Mutating a helical minibinder against a Kribbella membrane protein

The starting design is a 75-residue minibinder that lays its second and third helices against a TIGR04222 domain-containing membrane protein from Kribbella. The target sequence used here may be a single domain of that protein.

Target: MTRAAALSLHELSYLCGGPRRAVLTAVLALCQSEQLEIGADGRAHRLDEVGWGDALEQAVLDVVPSAGLELESIVDAVAESKAMRATRGMLAARGLALRWFPGLTGAGRRARHEVLTNPPEGLRRIAVLGAEAIQDAQLRRTLTDPTYRQRLTLTPCQTVELTP

Starting design: MSLEDRVVYDLGRARTRREAERVLRRAYRAFRRLRRAARRSRRPRRGFDLLDDEDFFDFMNDLYDLWEEAQAAAA

The predicted pose of the binder on its target:
């Protein structure tokens, strides 16, 4: 019962949705700390190289080029990274996940079920429920609907206010 | 034969936990390769509809649970 409450954001997201969910919440955490932004083209763009403290977030920053990178490509680059294995290892040490592939133990499946029953708030809510829990409708559609991203790139006047 | 069908077949032949985990580890690596290949292609392969990452995560969890139940029933 209390095991999910003790998990870090990225451990919780891994528990609830595996490596892709962990990358999603890492990207969103980096957006909240203004180290990344999600452009209208659906690509993550690096704003700042100040990454420290969280290995998975740093792994995400390390793979994002100046031209930007789509979430699914970030997943491809990070899903089998050392940082992702470390996140899995922390869950495995708690008896919630298996060490050799993205799988849960019986205890892990029970912990996921329990947190789904009473989802938390903020980024942890997105970790538990997925991208559909993103409150910002534009961001949610940008990350979940590729055709939406294409329509947004046709409005050049929105670029005039990018620099203070 | 789909990746999913192959995994079910191989897992049914696993007799130990280590064998089952090897099957699932290989399946995940194959899934990653197929996801990357599909992303680079403008068209999906004929007759193939690859699960998204989160659906594959659930698929593997369900299969491992079923394998464990089958081992317990055989004991």
């Amino acid at each position: 019962m209390t095991r999910a409450a003790a998990l870090s954001l990225h451990e919780l997201s891994y528990l609830c949705g595996g490596p892709r969910r962990a990358v999603l919440t890492a990207v969103l955490a980096l957006c909240q700390s203004e180290q990344l932004e999600i452009g209208a083209d659906g690509r993550a763009h690096r704003l700042d190289e100040v990454g420290w403290g969280d290995a998975l977030e740093q792994a995400v920053l390390d793979v994002v080029p100046s031209a930007g990178l789509e979430l699914e490509s970030i997943v491809d680059a990070v899903a089998e990274s050392k940082a992702m294995r470390a996140t899995r290892g922390m869950l495995a040490a708690r008896g919630l996940a298996l060490r050799w592939f993205p799988g849960l133990t019986g205890a892990g499946r029970r912990a996921r079920h329990e947190v789904l029953t009473n989802p938390p708030e903020g980024l942890r809510r997105i970790a538990v429920l997925g991208a559909e829990a993103i409150q910002d409708a534009q961001l949610r559609r940008t990350l979940t609907d590729p055709t939406y991203r294409q329509r947004l790139t046709l409005t050049p006047c929105q670029t005039v206010e990018l620099t203070p | 034969m789909s990746l999913e069908d192959r995994v079910v077949y191989d897992l049914g032949r696993a007799r130990t936990r280590r064998e089952a985990e090897r099957v699932l580890r290989r399946a995940y690596r194959a899934f990653r390769r197929l996801r990357r290949a599909a992303r680079r292609s403008r068209r999906p392969r004929r007759g193939f509809d690859l699960l998204d990452d989160e659906d594959f995560f659930d698929f593997m969890n369900d299969l491992y649970d079923l394998w464990e139940e089958a081992q317990a029933a055989a004991a």

All structures and binding outcomes here are predictions about the interface, and none rests on an experiment.

On binder helix 2, E21, L24, R25 and Y28 gather around the target's W100, F101 and P102 loop, while binder R32, R35 and R39 face the acidic target residues E72 and D76. On helix 3, binder F57, M60, N61 and Y64 cover the target's G17 and G18 and parts of its loop from L98 to L104. Around them, binder E54, D58, D65 and E68 pair with target arginines. Each round mutates the parent sequence, meaning the best design so far, and its mutations are carried forward only if the prediction improves.

1. E54T replaces a helix 3 glutamate that forms salt bridges with target R20 and R21. Predicted affinity is much lower. The binder adopts a different pose, in which T54 only grazes target C16, G17, G18 and R112. A short, neutral side chain probably cannot hold the arginines that help orient this helix.

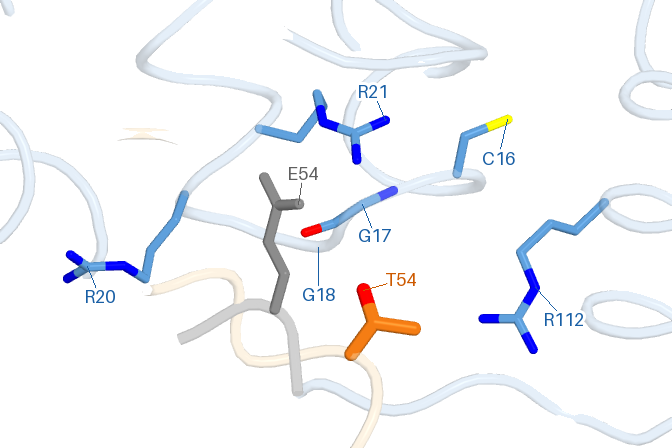
E54T, with the old side chain in gray, the new one in orange and target residues, including G17, R20, R21 and R112, in blue. In every panel, a dashed line is a polar contact in that particular model; a bond that most other predictions lack is treated as absent in the text.

2. E21P+R39A changes two helix 2 residues: E21 rests against target F101, and R39 pairs with target D76. The combination is predicted to be very harmful. P21 hardly reaches F101 and A39 has no lasting contact, although binder N61 picks up target G103. Proline may strain the helix and alanine gives up a charge pair, but their shares of the loss cannot be separated here.

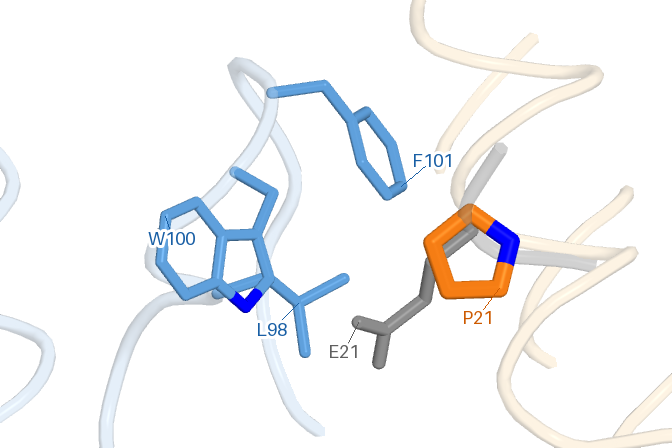
E21P beside target L98, W100 and F101.

3. R36G+N61H alters a helix 2 arginine that brushes target D76 and a helix 3 asparagine that lies against target L104 and hydrogen bonds to its backbone. Predicted affinity is far lower, and the binder can no longer be placed reliably. Glycine could loosen the helix, and histidine could fit poorly where the amide sits.

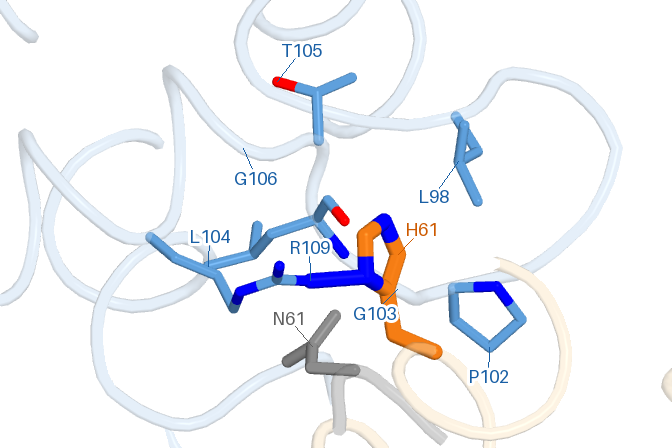
N61H with target L98, R109 and the stretch from P102 to G106.

4. L24Y+E54W puts aromatic rings in place of L24, which touches target F101 from helix 2, and E54, the partner of target R20 and R21. This is predicted to be strongly harmful. With no dependable pose, there are no new contacts to inspect. Losing the negative charge is a plausible cause, as in round 1, though either ring may also be too bulky.

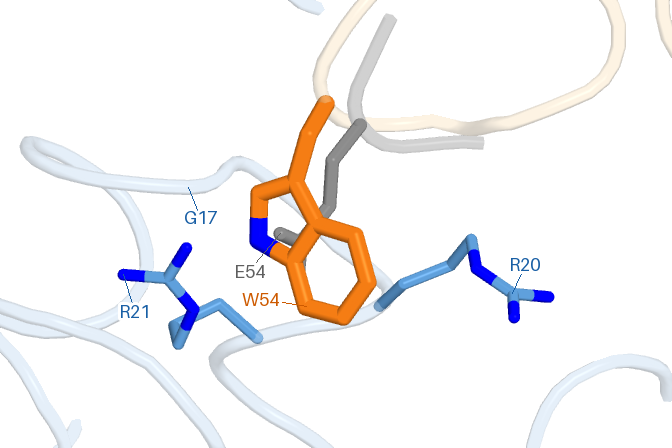
E54W near target G17, R20 and R21.

5. L24K+Y64V changes the leucine against target F101 and the helix 3 tyrosine against target L98. Predicted affinity is much lower, and the binder's position becomes uncertain. Lysine brings a charge to a nonpolar contact, while valine is much shorter than tyrosine and less suited to a helix. Either could weaken the hold on this hydrophobic loop.

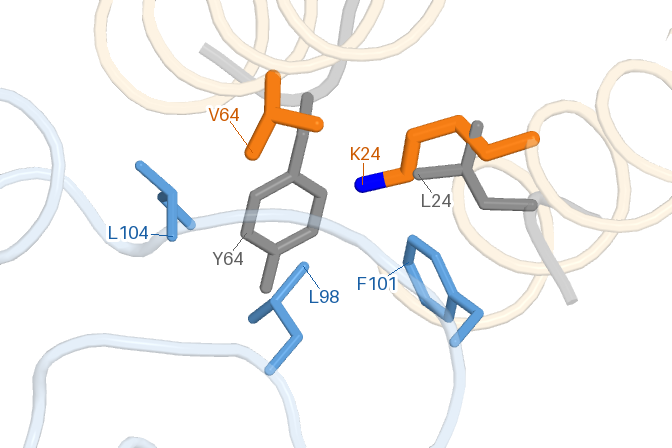
L24K+Y64V with target L98, F101 and L104.

6. N61H, on its own, replaces the asparagine that hydrogen bonds to the backbone of target L104. It is predicted to be very harmful, leaving no trustworthy pose. This mutation is therefore enough to produce a loss like that of round 3 without R36G. A bond to the backbone demands a precise distance and angle, which the larger histidine ring probably cannot match.

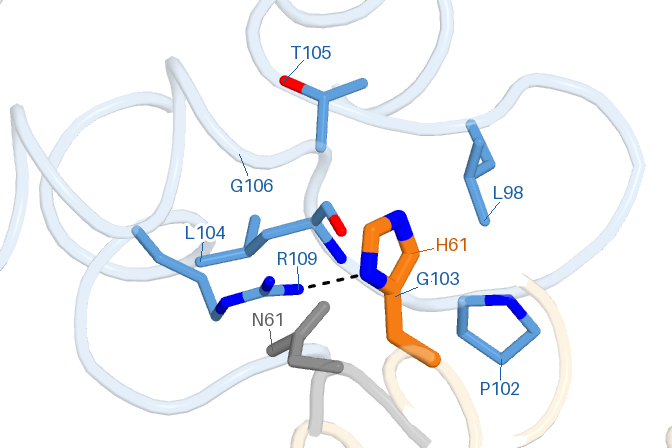
N61H among target P102, G103, L104 and their neighbors.

7. R32W exchanges a helix 2 arginine that forms a salt bridge with target D76. Predicted affinity is far lower. W32 settles against target V75 and A79, and binder Y28 loses contact with target E80. The new nonpolar contact apparently does not repay the loss of a positive charge on this acidic face.

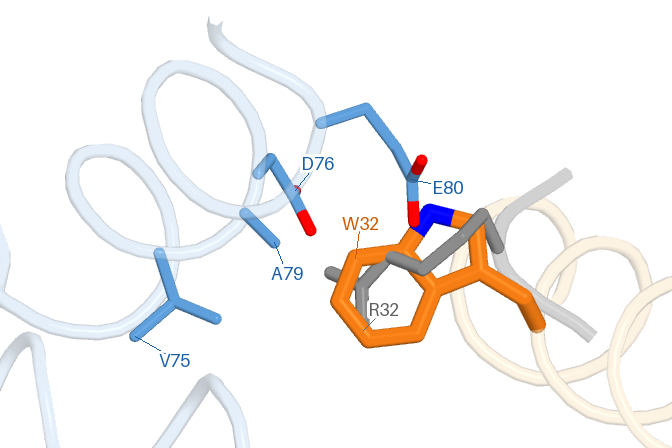
R32W next to target V75, D76, A79 and E80.

8. E21L+F57M changes the glutamate beside target F101 and the helix 3 phenylalanine that sits among target G17, G18, P102 and L104. The pair is predicted to be highly harmful, and no clear binding arrangement emerges. Glycines expose backbone that a flat ring can cover, so flexible methionine may be a poor substitute. A contribution from E21L cannot be excluded.

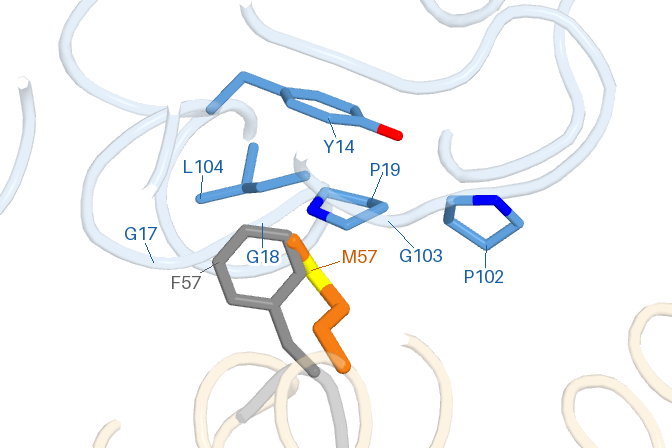
F57M with target residues including Y14, G17, G18, P102 and L104.

9. R25V+R46D replaces a helix 2 arginine lying against target W100 and F101, and a loop arginine with no persistent target contact. Predicted affinity is higher, and both mutations enter the parent sequence. V25 keeps the contacts with those rings, D46 makes no regular contact, and binder R36 gains a hydrogen bond to the backbone of target D76. Valine may suit the aromatic surface by offering a compact, uncharged side chain. R46D could also act through overall charge or loop shape, so neither mutation gets sole credit.

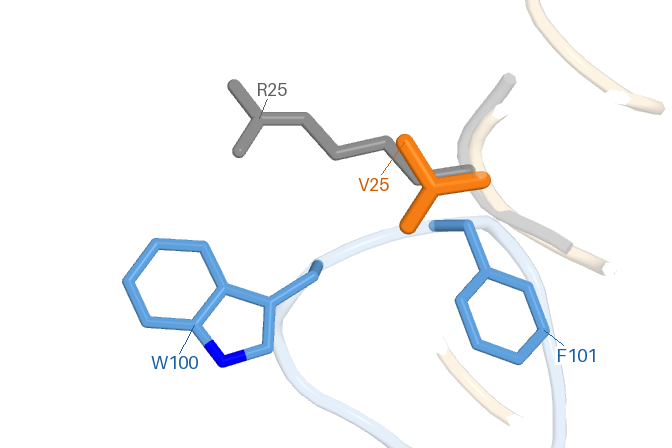
R25V beside target W100 and F101.

10. E21P, made singly in the new parent sequence, replaces the glutamate that leans on target F101. It is predicted to be very harmful. P21 touches target W100 and F101, but binder R36 loses its hydrogen bond to target D76, and binder M60 comes away from F101. Proline lacks the backbone NH that a helix uses for hydrogen bonding, so a distorted helix 2 could account for both this result and round 2.

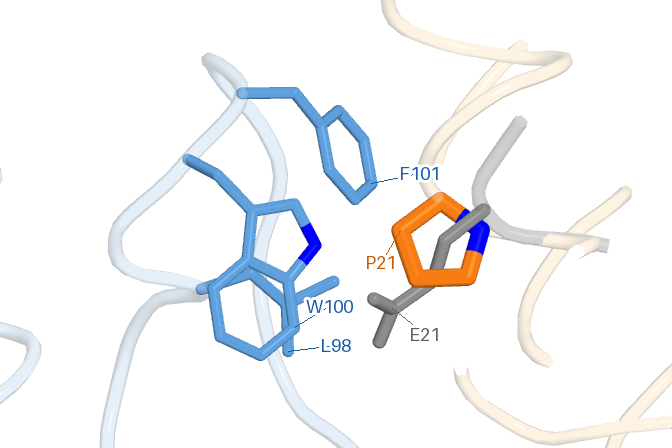
E21P with the target loop residues L98, W100 and F101.

11. R36G+D53E changes the arginine now bonded to the backbone of target D76, along with a helix 3 aspartate that touches target R20 and lies near the like-charged target E72. Predicted affinity is lower. G36 has no stable contact, and E53 stays against R20. Binder R35 gains a salt bridge with D76, and binder R39 a hydrogen bond to target S73. These gains may not offset the missing arginine and a more flexible helix, though the longer acid could also cost something.

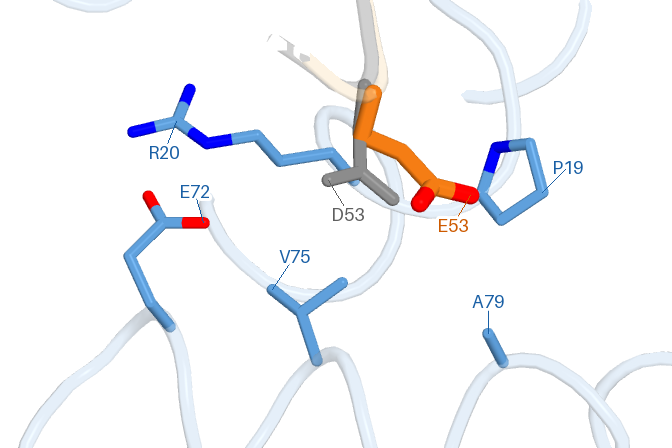
D53E near target P19, R20, E72, V75 and A79.

12. R39E+E54Q reverses the charge of R39, which in this parent pairs with target E70 and D76 and touches E72, and neutralizes the partner of target R20 and R21. The result is a much lower predicted affinity, with no well-defined pose. E39 would face other acids, and Q54 keeps roughly the shape of glutamate without its charge. Poorer charge matching at either site, or both, is the likely cause.

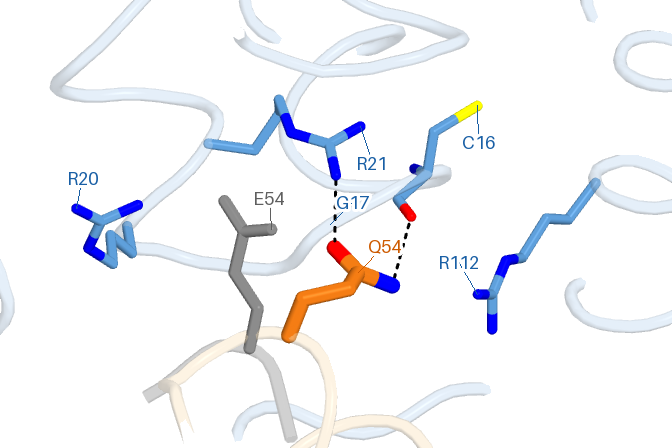
E54Q with target C16, G17, R20, R21 and R112.

13. F57Y adds a hydroxyl to the ring that lies among target G17, G18, P102 and L104. It is predicted to be helpful and joins R25V+R46D in the parent sequence. Y57 retains the ring contacts and hydrogen bonds to the backbone of target Y14 and L15, while binder R36 gains a salt bridge with target E80. The hydroxyl probably satisfies backbone groups at the edge of the site without disturbing the fit of the ring.

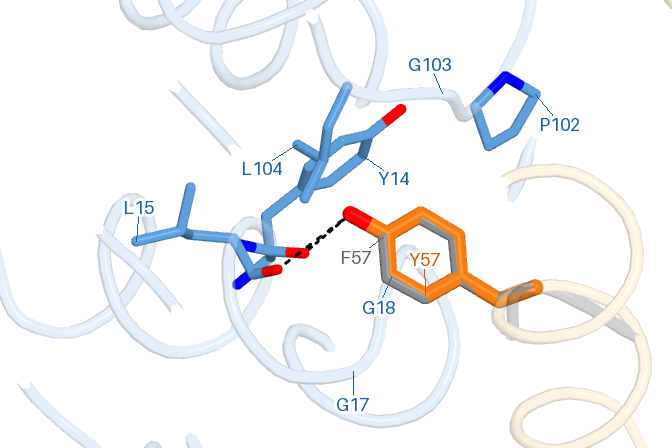
F57Y among target Y14, L15, G17, G18, P102 and L104.

14. M60L replaces a helix 3 methionine that now rests on target P102. Predicted affinity is lower. L60 contacts target F101 instead, and the binder shifts. Its E21 gains hydrogen bonds to the backbone of target R99 and W100, but its R32 and R36 lose target E80, and its R39 loses target S73. Branched leucine may fit less easily than methionine, tilting the binder away from the acidic helix.

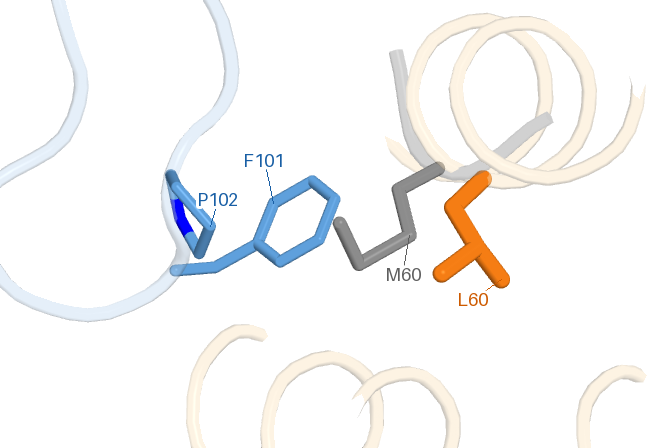
M60L next to target F101 and P102.

15. Y64M swaps the tyrosine against target L98 for a flexible, nonpolar side chain. The mutation is predicted to be strongly harmful. M64 leaves L98 and only skims target R109. Binder Y28 gains a hydrogen bond to target E80 and binder N61 reaches R109, but the helix 2 arginines lose their contacts with target E80 and S73. The broad ring seems to matter for covering L98 and keeping the binder seated.

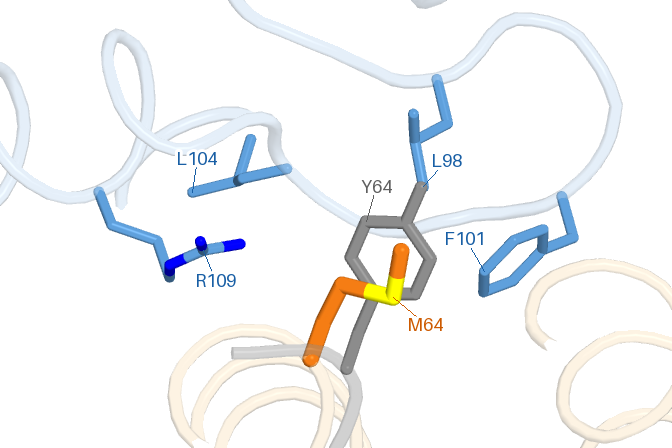
Y64M with target L98, F101, L104 and R109.

16. R35Y+E54S changes a helix 2 arginine that now has only a glancing contact with target E72, and the glutamate paired with target R20 and R21. Predicted affinity is far lower, and the modelled placement is unreliable. The effect of R35Y is not isolated. However, threonine, tryptophan, glutamine and serine at position 54 all accompany large losses, which points to the missing carboxylate.

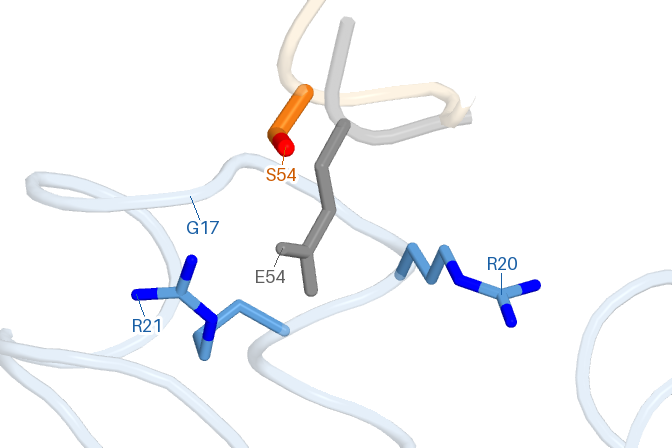
E54S beside target G17, R20 and R21.

17. V25E puts an acid in place of the valine that touches target W100 and F101. It is predicted to be harmful. E25 keeps F101 but loses W100, and binder R32 and R36 part from target E80. Both arginine and valine reach W100 from this position, so a carboxylate is probably a poorer neighbor for these electron-rich rings.

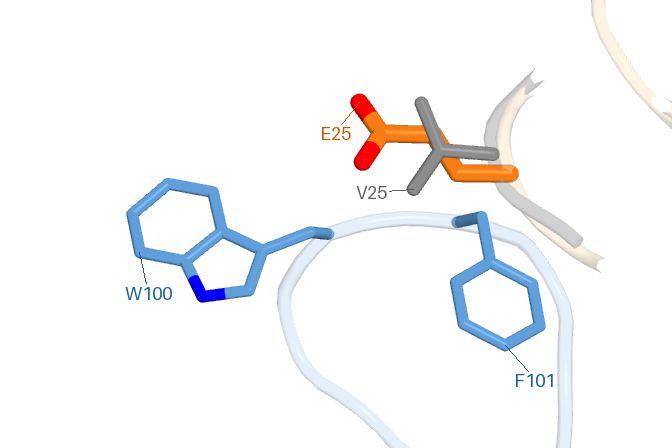
V25E with target W100 and F101.

18. R17E+Y64A alters a helix 2 arginine with no consistent target contact and the tyrosine that covers target L98. Predicted affinity is much lower. A64 touches target R109 instead. Binder Y28, R39 and Y57 gain contacts with target F101, D76 and C16, respectively, while binder E21, V25 and R32 lose theirs with target F101, W100 and E80. Uncovering L98 is the likelier cause, given round 15, although the charge reversal may contribute.

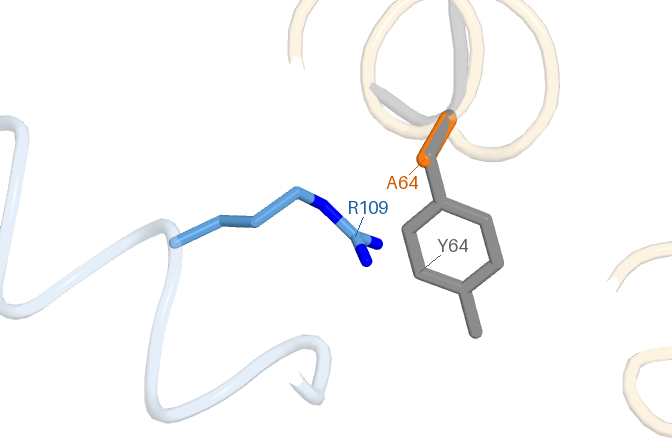
Y64A near target R109, with the old binder laid onto the new pose.

The best design overall is the parent sequence from round 13, which carries R25V+R46D+F57Y. Its predicted affinity is higher than that of the starting design, and its interface is modelled with confidence.

Final design: MSLEDRVVYDLGRARTRREAERVLVRAYRAFRRLRRAARRSRRPRDGFDLLDDEDFYDFMNDLYDLWEEAQAAAA

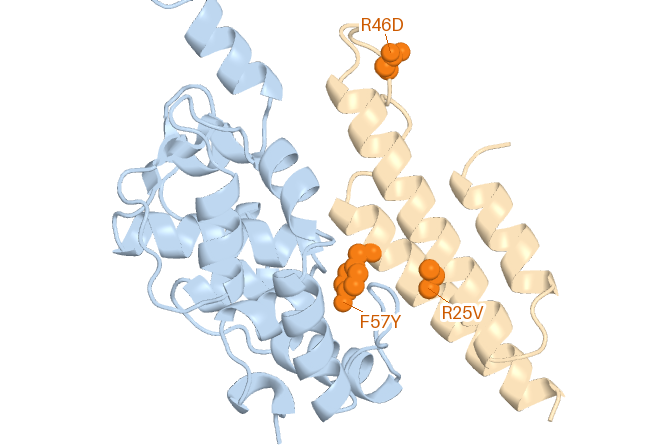
The whole final complex, with the target in pale blue, the binder in pale orange and the side chains changed by R25V+R46D+F57Y as orange spheres.

Against this target, the predictions favor a closely fitted helix 3. Binder position 57 does best with tyrosine, whose ring covers target G17, G18, P102 and L104 while its hydroxyl reaches the backbone of Y14 and L15. Nearby, they favor a small amide at binder position 61 for the backbone of target L104, an aromatic ring at 64 over target L98, and methionine rather than leucine at 60 beside target P102. On helix 2, compact nonpolar side chains such as L24 and V25 appear to suit the target's W100 and F101 patch, though the evidence for L24 comes only from paired mutations.

Around that center, the predictions favor matched charges. The clearest case is binder E54 against target R20 and R21. Binder R32 is favored opposite target D76 and E80, with less direct support for R36 and R39 on the same acidic face. Binder D58 and D65 pair with target R112 and R109 but are untested, and D46 is carried along with no demonstrated role. The changes to avoid are removing the acid at binder position 54, placing proline at 21 or glutamate at 25, substituting histidine at 61, shrinking the side chain at 64, and trading the salt bridge at 32 for hydrophobic bulk.